# Side-chain changes in an antibody Fv against FliS

The target is FliS from Erwiniaceae, a secretion chaperone that escorts flagellin before its export.

Target sequence: MYSNDHLDGYDYLSADLERQVATATPHQLVLIMFSGLMDELVRAKSHIHAKRYEQKAHSINRCIDLLNALSSALNVEQGGELARSLASLYDYAVRCLYEASHQLSVDKITEVESLLTEIEAGWREMAV

Starting Fv, heavy and light variable domains: VH: QVQLVQSGAEVKKPGASVKVSCKAFGYTLGTQLTHWVRQAPGQGLEWVGWILAEFNLTNYAQKFQGRVTMTRDTSISTAYMELSRLRSDDTAVYYCARKNSRTMALDIWGQGTMVTVSS VL: DIQMTQSPSSVSASVGDRVTIACRASESISNKLNWYQQRPGKAPQLLIYAASNLESGVPSRFSGSGSGTDFTLTINSLQPEDFATYYCQQSRSMPRTFGGGTKLEIK

In silico complex, binder last:
């Protein structure tokens, strides 16, 4: 069981989100992190199309930070096969984003977006 | 030529299990989600679940939890759906379908596998 | 679970007619709605994704609209190949859910 703040990735979110984080449940914090992650993936694709490479690198780095935060929040020792599988997926996503940044590949960003949308939908279903 | 080809029709008795295969041609299952959807005769479409083959991640509709198992063999680009403790209302055509990353929709469907459960 | 309600359950129309099919979600799904066509004895085929975008190869006589809870599929100037059953499907939440279908029959 986590004793630390396993959802500390929210520090990478915009100032408008800080108010929402202050009142969020752990489940809501994960949804906020996915929302921020999806927004930054869209921004990264826009920056590639517009050849704004400094801004693209910033957006991708924020995505990677959020993915690492999601991964570090997993209790792989007590979460079983699901936690290990999610950790592997997040690691794959990070590798894809490094490749996408290097190759300026919108397609690799879209692949990551597609996979994370499915995981977010599953997490949302668990909400009450 | 991207396509999904499913195993042939099955006739089963109540209480048995069935395992349907779905082989991908023209792409690898890998990081492409494979969904399973069924359709009882004269009825609409019902989502059963999905598998993400590379990571062995699955998500099942609650109705099927405990009775459905989705697996894969990536060496032959094949996904499987096994449904156990069959009953007559499991009689349906079972489809596999690929989720397209760009559209987020099911763009490639298998031809369907009829599973008939009768005494 | 998000329930998807389609109406009508069936419609009779002639070649050349304009037909509209409605789909309503039990809660907001933003634009996360897809439309599928299923001809008799065949697997479904994707027509429209994200409420309003035509899949590649789909004729322009098909169009989709809506956001939130209320969505519409419109077929302008029906052709003989359009007589089929149409399903909406939400892709916002798990489980994925389909509408009950609308059977489009020749008058």
């Amino acid at each position: 069981m986590y004793s630390n703040d396993h959802l500390d990735g929210y520090d990478y979110l915009s100032a408008d989100l800080e108010r929402q984080v202050a009142t969020a449940t752990p489940h809501q914090l994960v949804l906020i992190m996915f929302s921020g992650l999806m927004d930054e993936l869209v921004r990264a694709k826009s920056h590639i199309h517009a050849k704004r490479y400094e801004q693209k690198a910033h957006s991708i780095n924020r995505c990677i930070d959020l993915l690492n935060a999601l991964s570090s929040a997993l209790n792989v020792e007590q979460g079983g096969e699901l936690a290990r599988s999610l950790a592997s997926l997040y690691d794959y996503a990070v590798r894809c984003l490094y490749e996408a940044s290097h190759q300026l590949s919108v397609d690799k960003i879209t692949e990551v977006e597609s996979l994370l949308t499915e995981i977010e939908a599953g997490w949302r279903e668990m909400a009450v | 030529q991207v396509q999904l080809v499913q195993s042939g029709a099955e006739v089963k008795k109540p209480g048995a299990s069935v395992k349907v295969s779905c082989k991908a041609f023209g792409y690898t299952l890998g990081t492409q989600l494979t969904h399973w959807v069924r359709q009882a005769p004269g009825q609409g479409l019902e989502w059963v679940g999905w598998i993400l083959a590379e990571f062995n991640l699955t998500n099942y509709a609650q109705k099927f939890q405990g009775r459905v198992t989705m697996t894969r063999d990536t060496s032959i680009s094949t996904a499987y759906m096994e449904l156990s403790r069959l009953r007559s209302d499991d009689t349906a055509v079972y489809y596999c379908a690929r989720k397209n990353s760009r559209t987020m929709a099911l763009d490639i469907w298998g031809q369907g596998t009829m599973v008939t459960v009768s005494s | 679970d998000i329930q998807m309600t389609q109406s009508p359950s069936s419609v009779s129309a002639s070649v050349g007619d304009r037909v509209t099919i409605a789909c309503r979600a039990s809660e907001s799904i933003s634009n996360k709605l897809n439309w599928y066509q299923q001809r008799p004895g065949k697997a479904p085929q994707l027509l429209i994704y994200a409420a309003s975008n035509l899949e590649s190869g789909v004729p322009s006589r098909f169009s989709g609209s809506g956001s939130g809870t209320d969505f519409t599929l419109t077929i302008n100037s029906l052709q003989p190949e359009d007589f089929a059953t149409y399903y909406c499907q939400q892709s916002r939440s798990m489980p994925r859910t389909f509408g009950g279908g609308t059977k489009l029959e020749i008058k």

The site is a helical surface of FliS. A largely hydrophobic patch around L89, Y92 and L115 adjoins a polar, acidic stretch that includes E111, S114 and E118 and continues past A121 to E125.

All structures and binding outcomes here come from computation, and none has been measured. Residues are numbered sequentially along each chain, without an antibody numbering scheme. Fv residues are labelled heavy or light, and all others belong to the target.

## Round 1: heavy T31→Y

Heavy T31, in CDR-H1, rests against target Y92 and hydrogen-bonds to E111. With tyrosine here, computed binding falls far below that of the starting design. The variant cannot be placed reliably, but the ring is probably too bulky for the threonine's space.

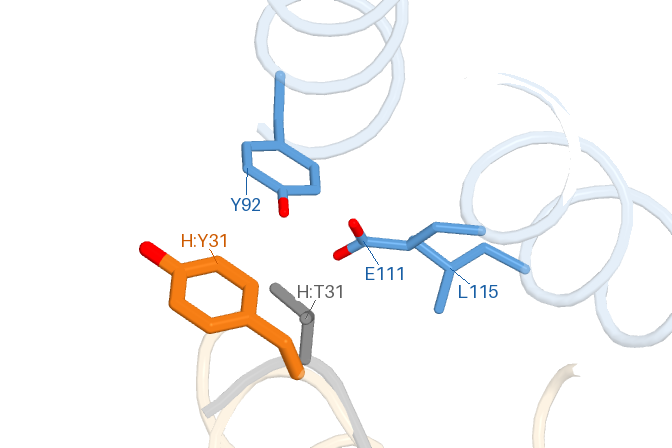
Heavy T31→Y, with the old side chain in gray, the new one in orange, and target Y92, E111 and L115 in blue. In every panel, a dashed line is a polar contact in that particular model; the text counts only contacts that most of the models share.

## Round 2: heavy L57→V

In CDR-H2, heavy L57 lies across target S85, L86 and L89. Valine is predicted to weaken binding greatly. No dependable pose emerges, though a shorter, β-branched side chain may simply fail to reach this helix.

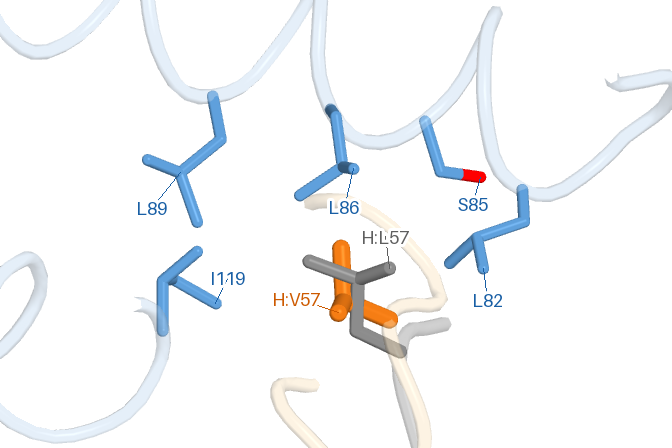
Heavy L57→V near target L82, S85, L86, L89 and I119.

## Round 3: light M94→L

Light M94, in CDR-L3, contacts target A121 and E125. The leucine variant outperforms the start in silico and becomes the best design so far. It keeps only the A121 contact, so added packing does not explain the gain. Perhaps the less flexible leucine is easier to hold against this small hydrophobic spot.

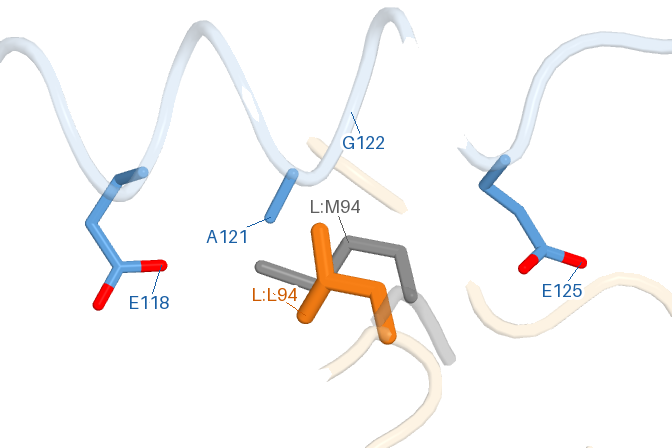
Light M94→L beside target E118, A121, G122 and E125.

## Round 4: heavy R102→G

Heavy R102, in CDR-H3, has no lasting contact with the target. Predicted binding is improved with glycine, and the change is carried forward. Glycine only grazes target T110, so the benefit is probably indirect: the loop may settle more easily with a freer backbone and no long side chain to accommodate.

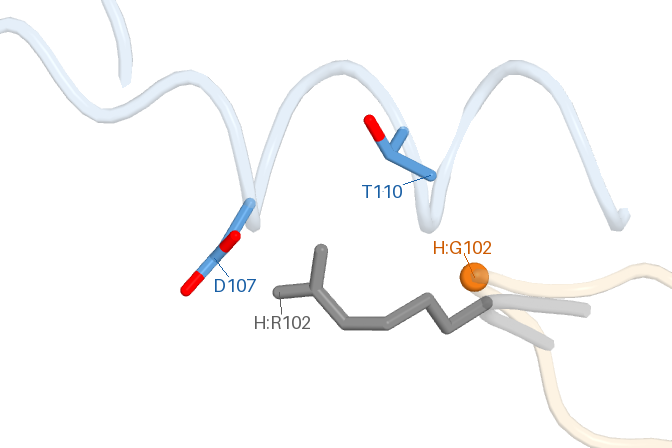
Heavy R102→G near target D107 and T110.

## Round 5: light R96→N

Light R96, in CDR-L3, forms a salt bridge with target E118. With asparagine, the modelled interaction gets much weaker than in the best design so far. The resulting geometry is uncertain, but a short, neutral amide cannot supply the charge pair, which is the likely cost.

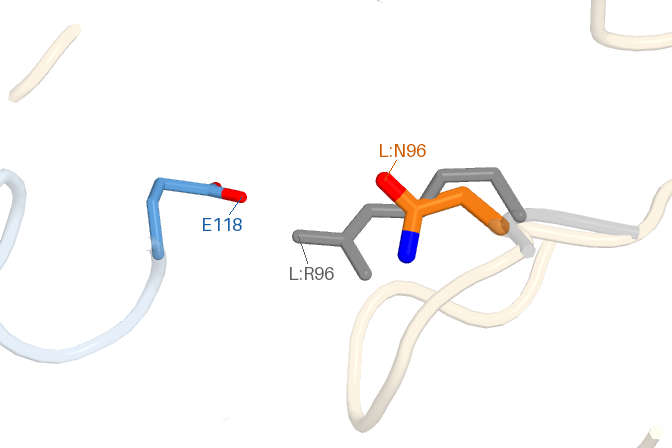
Light R96→N, laid onto the earlier design's pose, with target E118.

## Round 6: heavy T31→I

Isoleucine keeps the branching of heavy T31, which touches target Y92, but lacks a hydroxyl for E111. Computed binding goes down, and threonine stays. The new side chain lies against both residues without the hydrogen bond, suggesting that nonpolar contact is a poor substitute beside this carboxylate.

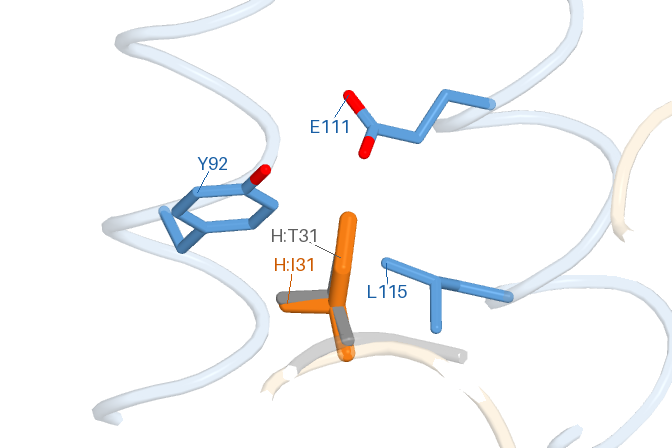
Heavy T31→I with target Y92, E111 and L115.

## Round 7: heavy T31→L

Leucine now replaces the same threonine next to target Y92 and E111. This variant underperforms badly in silico and yields no trustworthy pose. Giving up both the hydroxyl and the β-branched shape may be why it fares worse than isoleucine did.

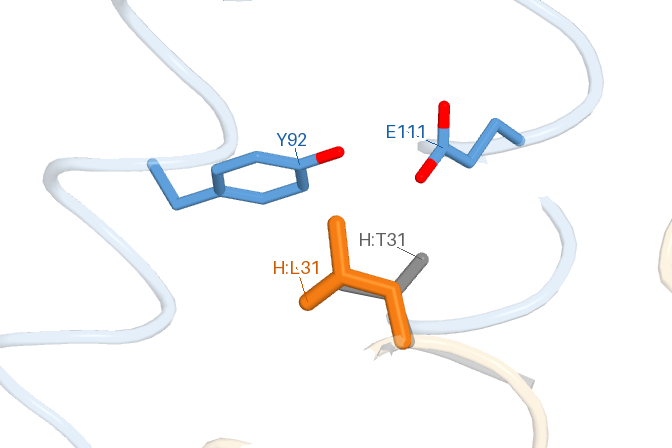
Heavy T31→L, superimposed on the earlier design's pose, with target Y92 and E111.

## Round 8: heavy F55→R

Heavy F55, in CDR-H2, sits against target S88, L89 and Y92, while its backbone hydrogen-bonds to S85. Predicted binding is sharply reduced with arginine. Its contacts cannot be assigned with confidence, but a flexible, charged side chain is probably ill suited to this mostly nonpolar patch.

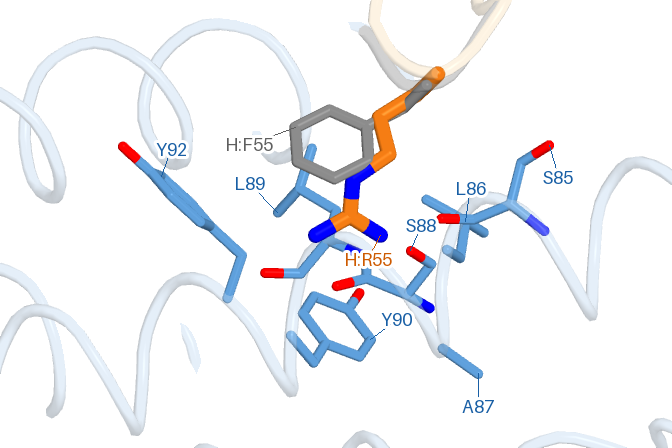
Heavy F55→R, laid onto the earlier design's pose, with target residues including S85, S88, L89 and Y92.

## Round 9: light L94→W

Light L94 touches target A121. Tryptophan makes the modelled interaction far weaker, so leucine is retained. The indole reaches both A121 and E125, as methionine did. Neither matches leucine, which suggests that a compact fit matters more here than reaching the glutamate.

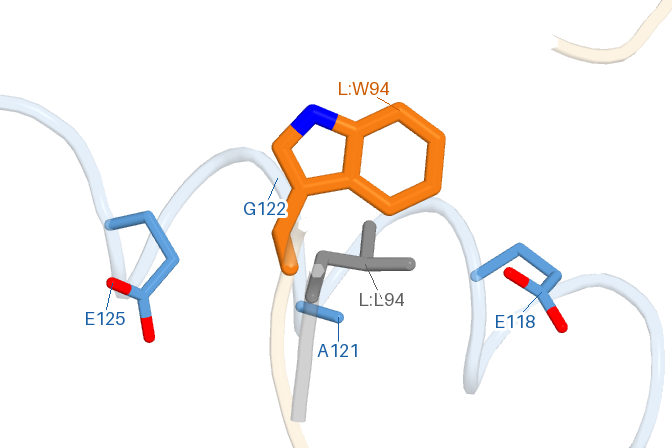
Light L94→W beside target E118, A121, G122 and E125.

## Round 10: heavy M104→L

Heavy M104, in CDR-H3, lies along target S114 and T117. Computed binding goes down steeply with leucine. Only the S114 contact survives, and heavy K99 loses its hydrogen bonds to the side chain and backbone of S114. The branched residue may shift the loop where the slender methionine fitted.

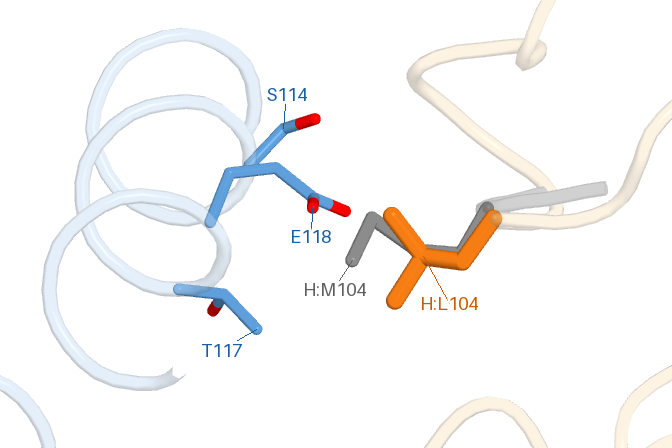
Heavy M104→L with target S114, T117 and E118.

## Round 11: heavy S101→N

Heavy S101, also in CDR-H3, only brushes target T110, E111 and S114. Asparagine is predicted to strengthen binding, and it joins light L94 and heavy G102 in the best design so far. It packs against E111 and S114 and hydrogen-bonds to S114, while heavy T31 gains contact with L115. The longer polar side chain seems to span a gap that serine left open.

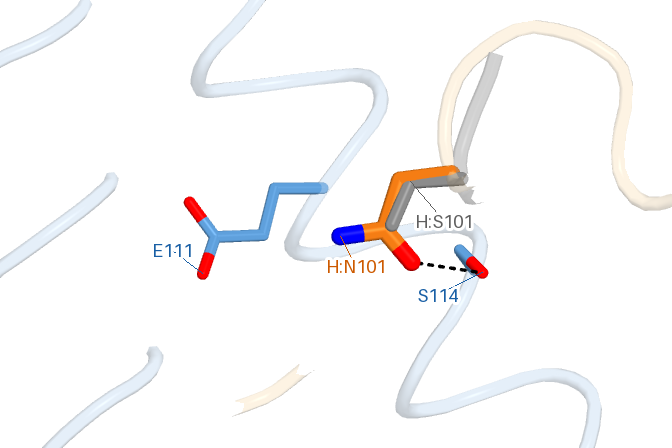
Heavy S101→N with target E111 and S114.

## Round 12: heavy N101→L

Leucine is similar in size to heavy N101, which contacts target E111 and hydrogen-bonds to S114. The change greatly reduces predicted binding, and asparagine stays. Leucine touches E111, S114 and L115, its backbone hydrogen-bonds to S114, and heavy L57 picks up L89. However, heavy K99 loses its hydrogen bonds to S114, so the extra packing apparently cannot make up for a disturbed polar network.

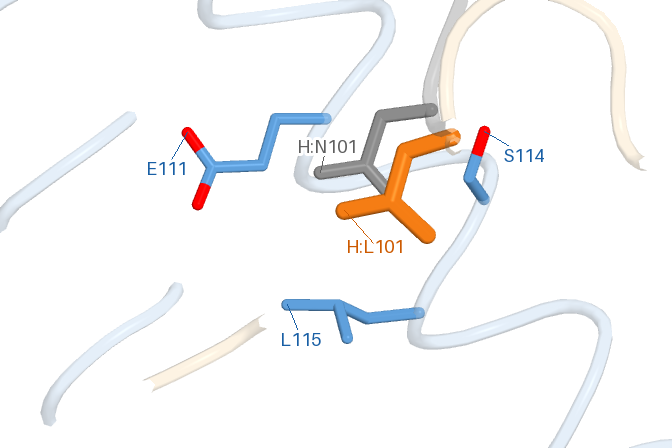
Heavy N101→L with target E111, S114 and L115.

## Round 13: heavy T31→I

With heavy N101 present, heavy T31 touches target L115 as well as Y92 and still hydrogen-bonds to E111. In this setting, isoleucine underperforms in silico by a wide margin. It contacts the same residues but again lacks the hydrogen bond. The contacts do not show why the penalty is larger than in round 6.

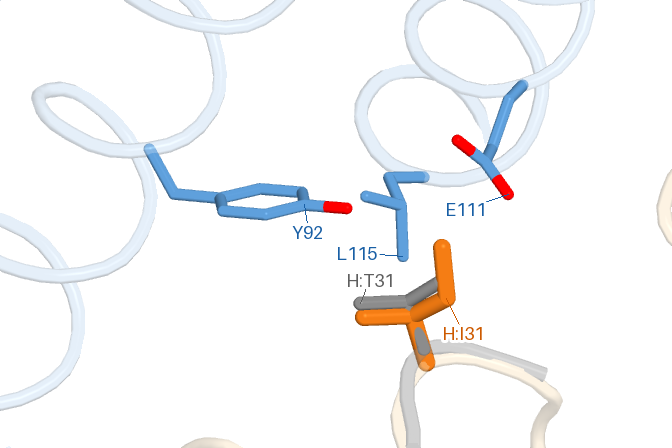
Heavy T31→I among target Y92, E111 and L115.

## Round 14: heavy L33→I

Heavy L33, in CDR-H1, leans on target E118. Predicted binding is essentially unchanged with isoleucine, and leucine is kept. The isomer makes the same contact, so either shape seems able to cover this part of the glutamate.

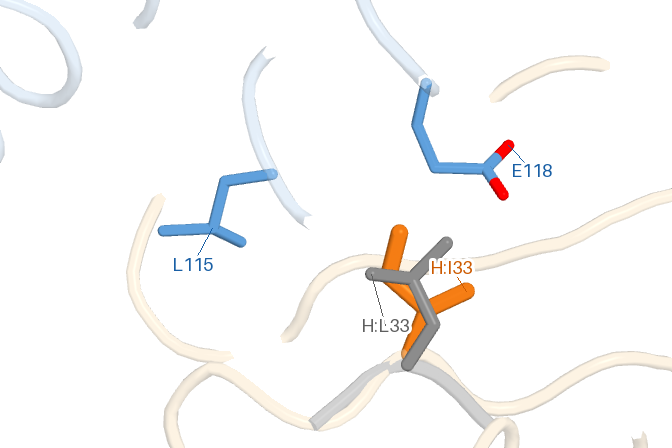
Heavy L33→I beside target L115 and E118.

## Round 15: heavy W50→Q

Heavy W50, in CDR-H2, both packs against target E118 and hydrogen-bonds to it. The modelled interaction gets weaker with glutamine. The hydrogen bond remains, but the packing goes, along with the bond from heavy K99 to the S114 backbone and the contact of heavy N101 with E111. The broad ring probably helps to brace CDR-H3.

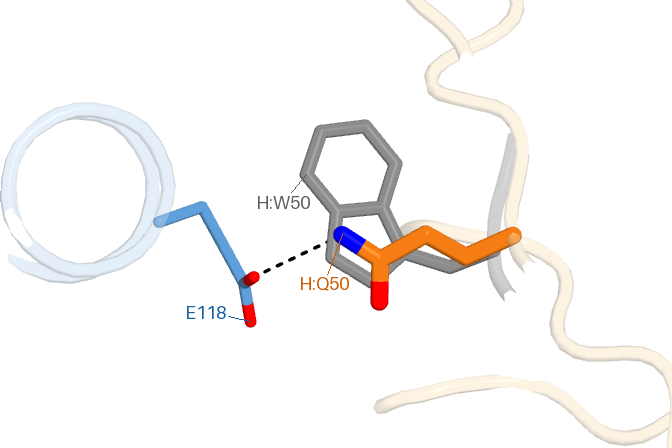
Heavy W50→Q with target E118.

## Round 16: heavy F55→Y

Tyrosine adds a hydroxyl to the heavy F55 ring, which rests on target S88, L89 and Y92. Computed binding drops sharply, and the complex has no well-defined arrangement. The hydroxyl may lack room, or may be buried without a partner.

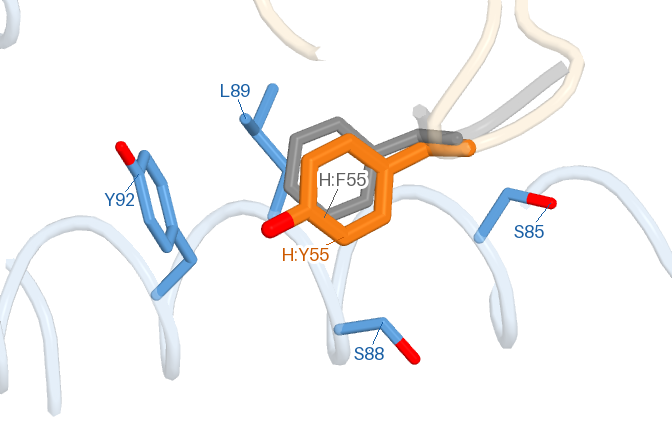
Heavy F55→Y with target S85, S88, L89 and Y92.

## Round 17: heavy F55→M

Methionine puts a flexible nonpolar chain in place of heavy F55, which contacts target S85, S88, L89 and Y92. It is predicted to weaken binding substantially, so phenylalanine stays. Contact with L89 and Y92 persists, but the S88 packing and the backbone bond to S85 disappear. New contacts of light R92 with target R124, and of light L94 with target G122, hint that the Fv tilts without the ring.

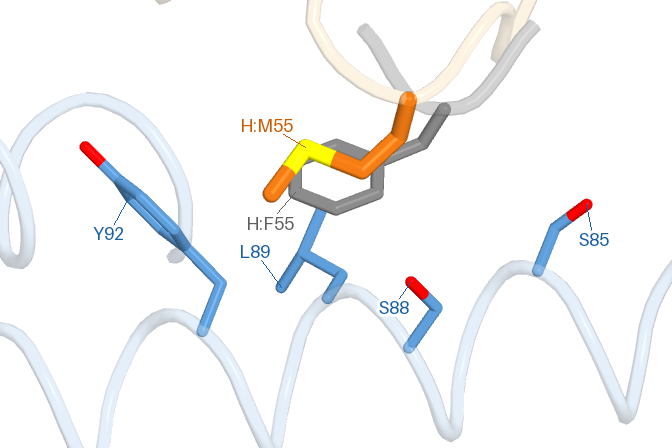
Heavy F55→M with target S85, S88, L89 and Y92.

## Light M94→L, heavy R102→G and heavy S101→N together

The best design overall carries these three changes and far outperforms the start in silico, although its interface is predicted with only moderate confidence.

Final sequence: VH: QVQLVQSGAEVKKPGASVKVSCKAFGYTLGTQLTHWVRQAPGQGLEWVGWILAEFNLTNYAQKFQGRVTMTRDTSISTAYMELSRLRSDDTAVYYCARKNNGTMALDIWGQGTMVTVSS VL: DIQMTQSPSSVSASVGDRVTIACRASESISNKLNWYQQRPGKAPQLLIYAASNLESGVPSRFSGSGSGTDFTLTINSLQPEDFATYYCQQSRSLPRTFGGGTKLEIK

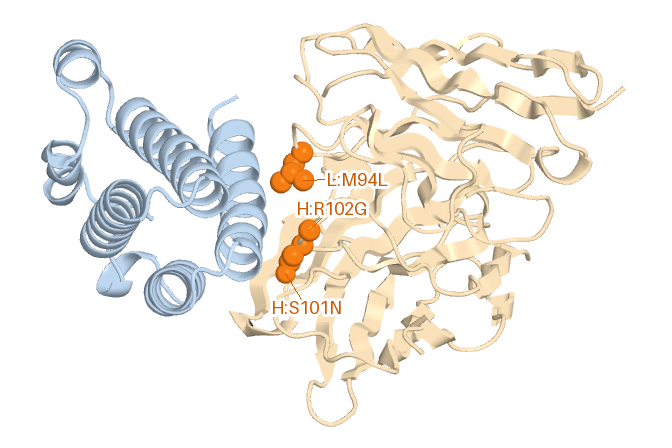
The whole final complex, with FliS in pale blue, the Fv in pale orange and the side chains that differ from the start as orange spheres.

## What FliS wants from a binder

The predictions favor surrounding target E118 with positive charge and packing. Light R96 and heavy K99 supply salt bridges, heavy W50 adds a ring and a hydrogen bond, and heavy position 33 takes leucine or isoleucine.

Near target E111 and S114, they favor compact hydrogen-bonding side chains, namely heavy T31 and heavy N101. The same CDR-H3 loop that carries the asparagine does better with unbranched heavy M104 and with glycine at heavy position 102. Every variant seen to lose a hydrogen bond from heavy K99 to S114 has lower computed binding.

On the hydrophobic patch, the preferred model places heavy F55 against target L89 and Y92, heavy L57 at S85 and heavy L52, which was never varied, on L115. At the other end of the site, light L94 suits target A121.

The predictions argue against hydrophobic replacements at heavy positions 31 and 101, losing the charge of light R96, shortening heavy L57 and putting a large ring at light position 94. Similar chemistry is no guarantee either, since even tyrosine for heavy F55 or leucine for heavy M104 carries a large predicted cost.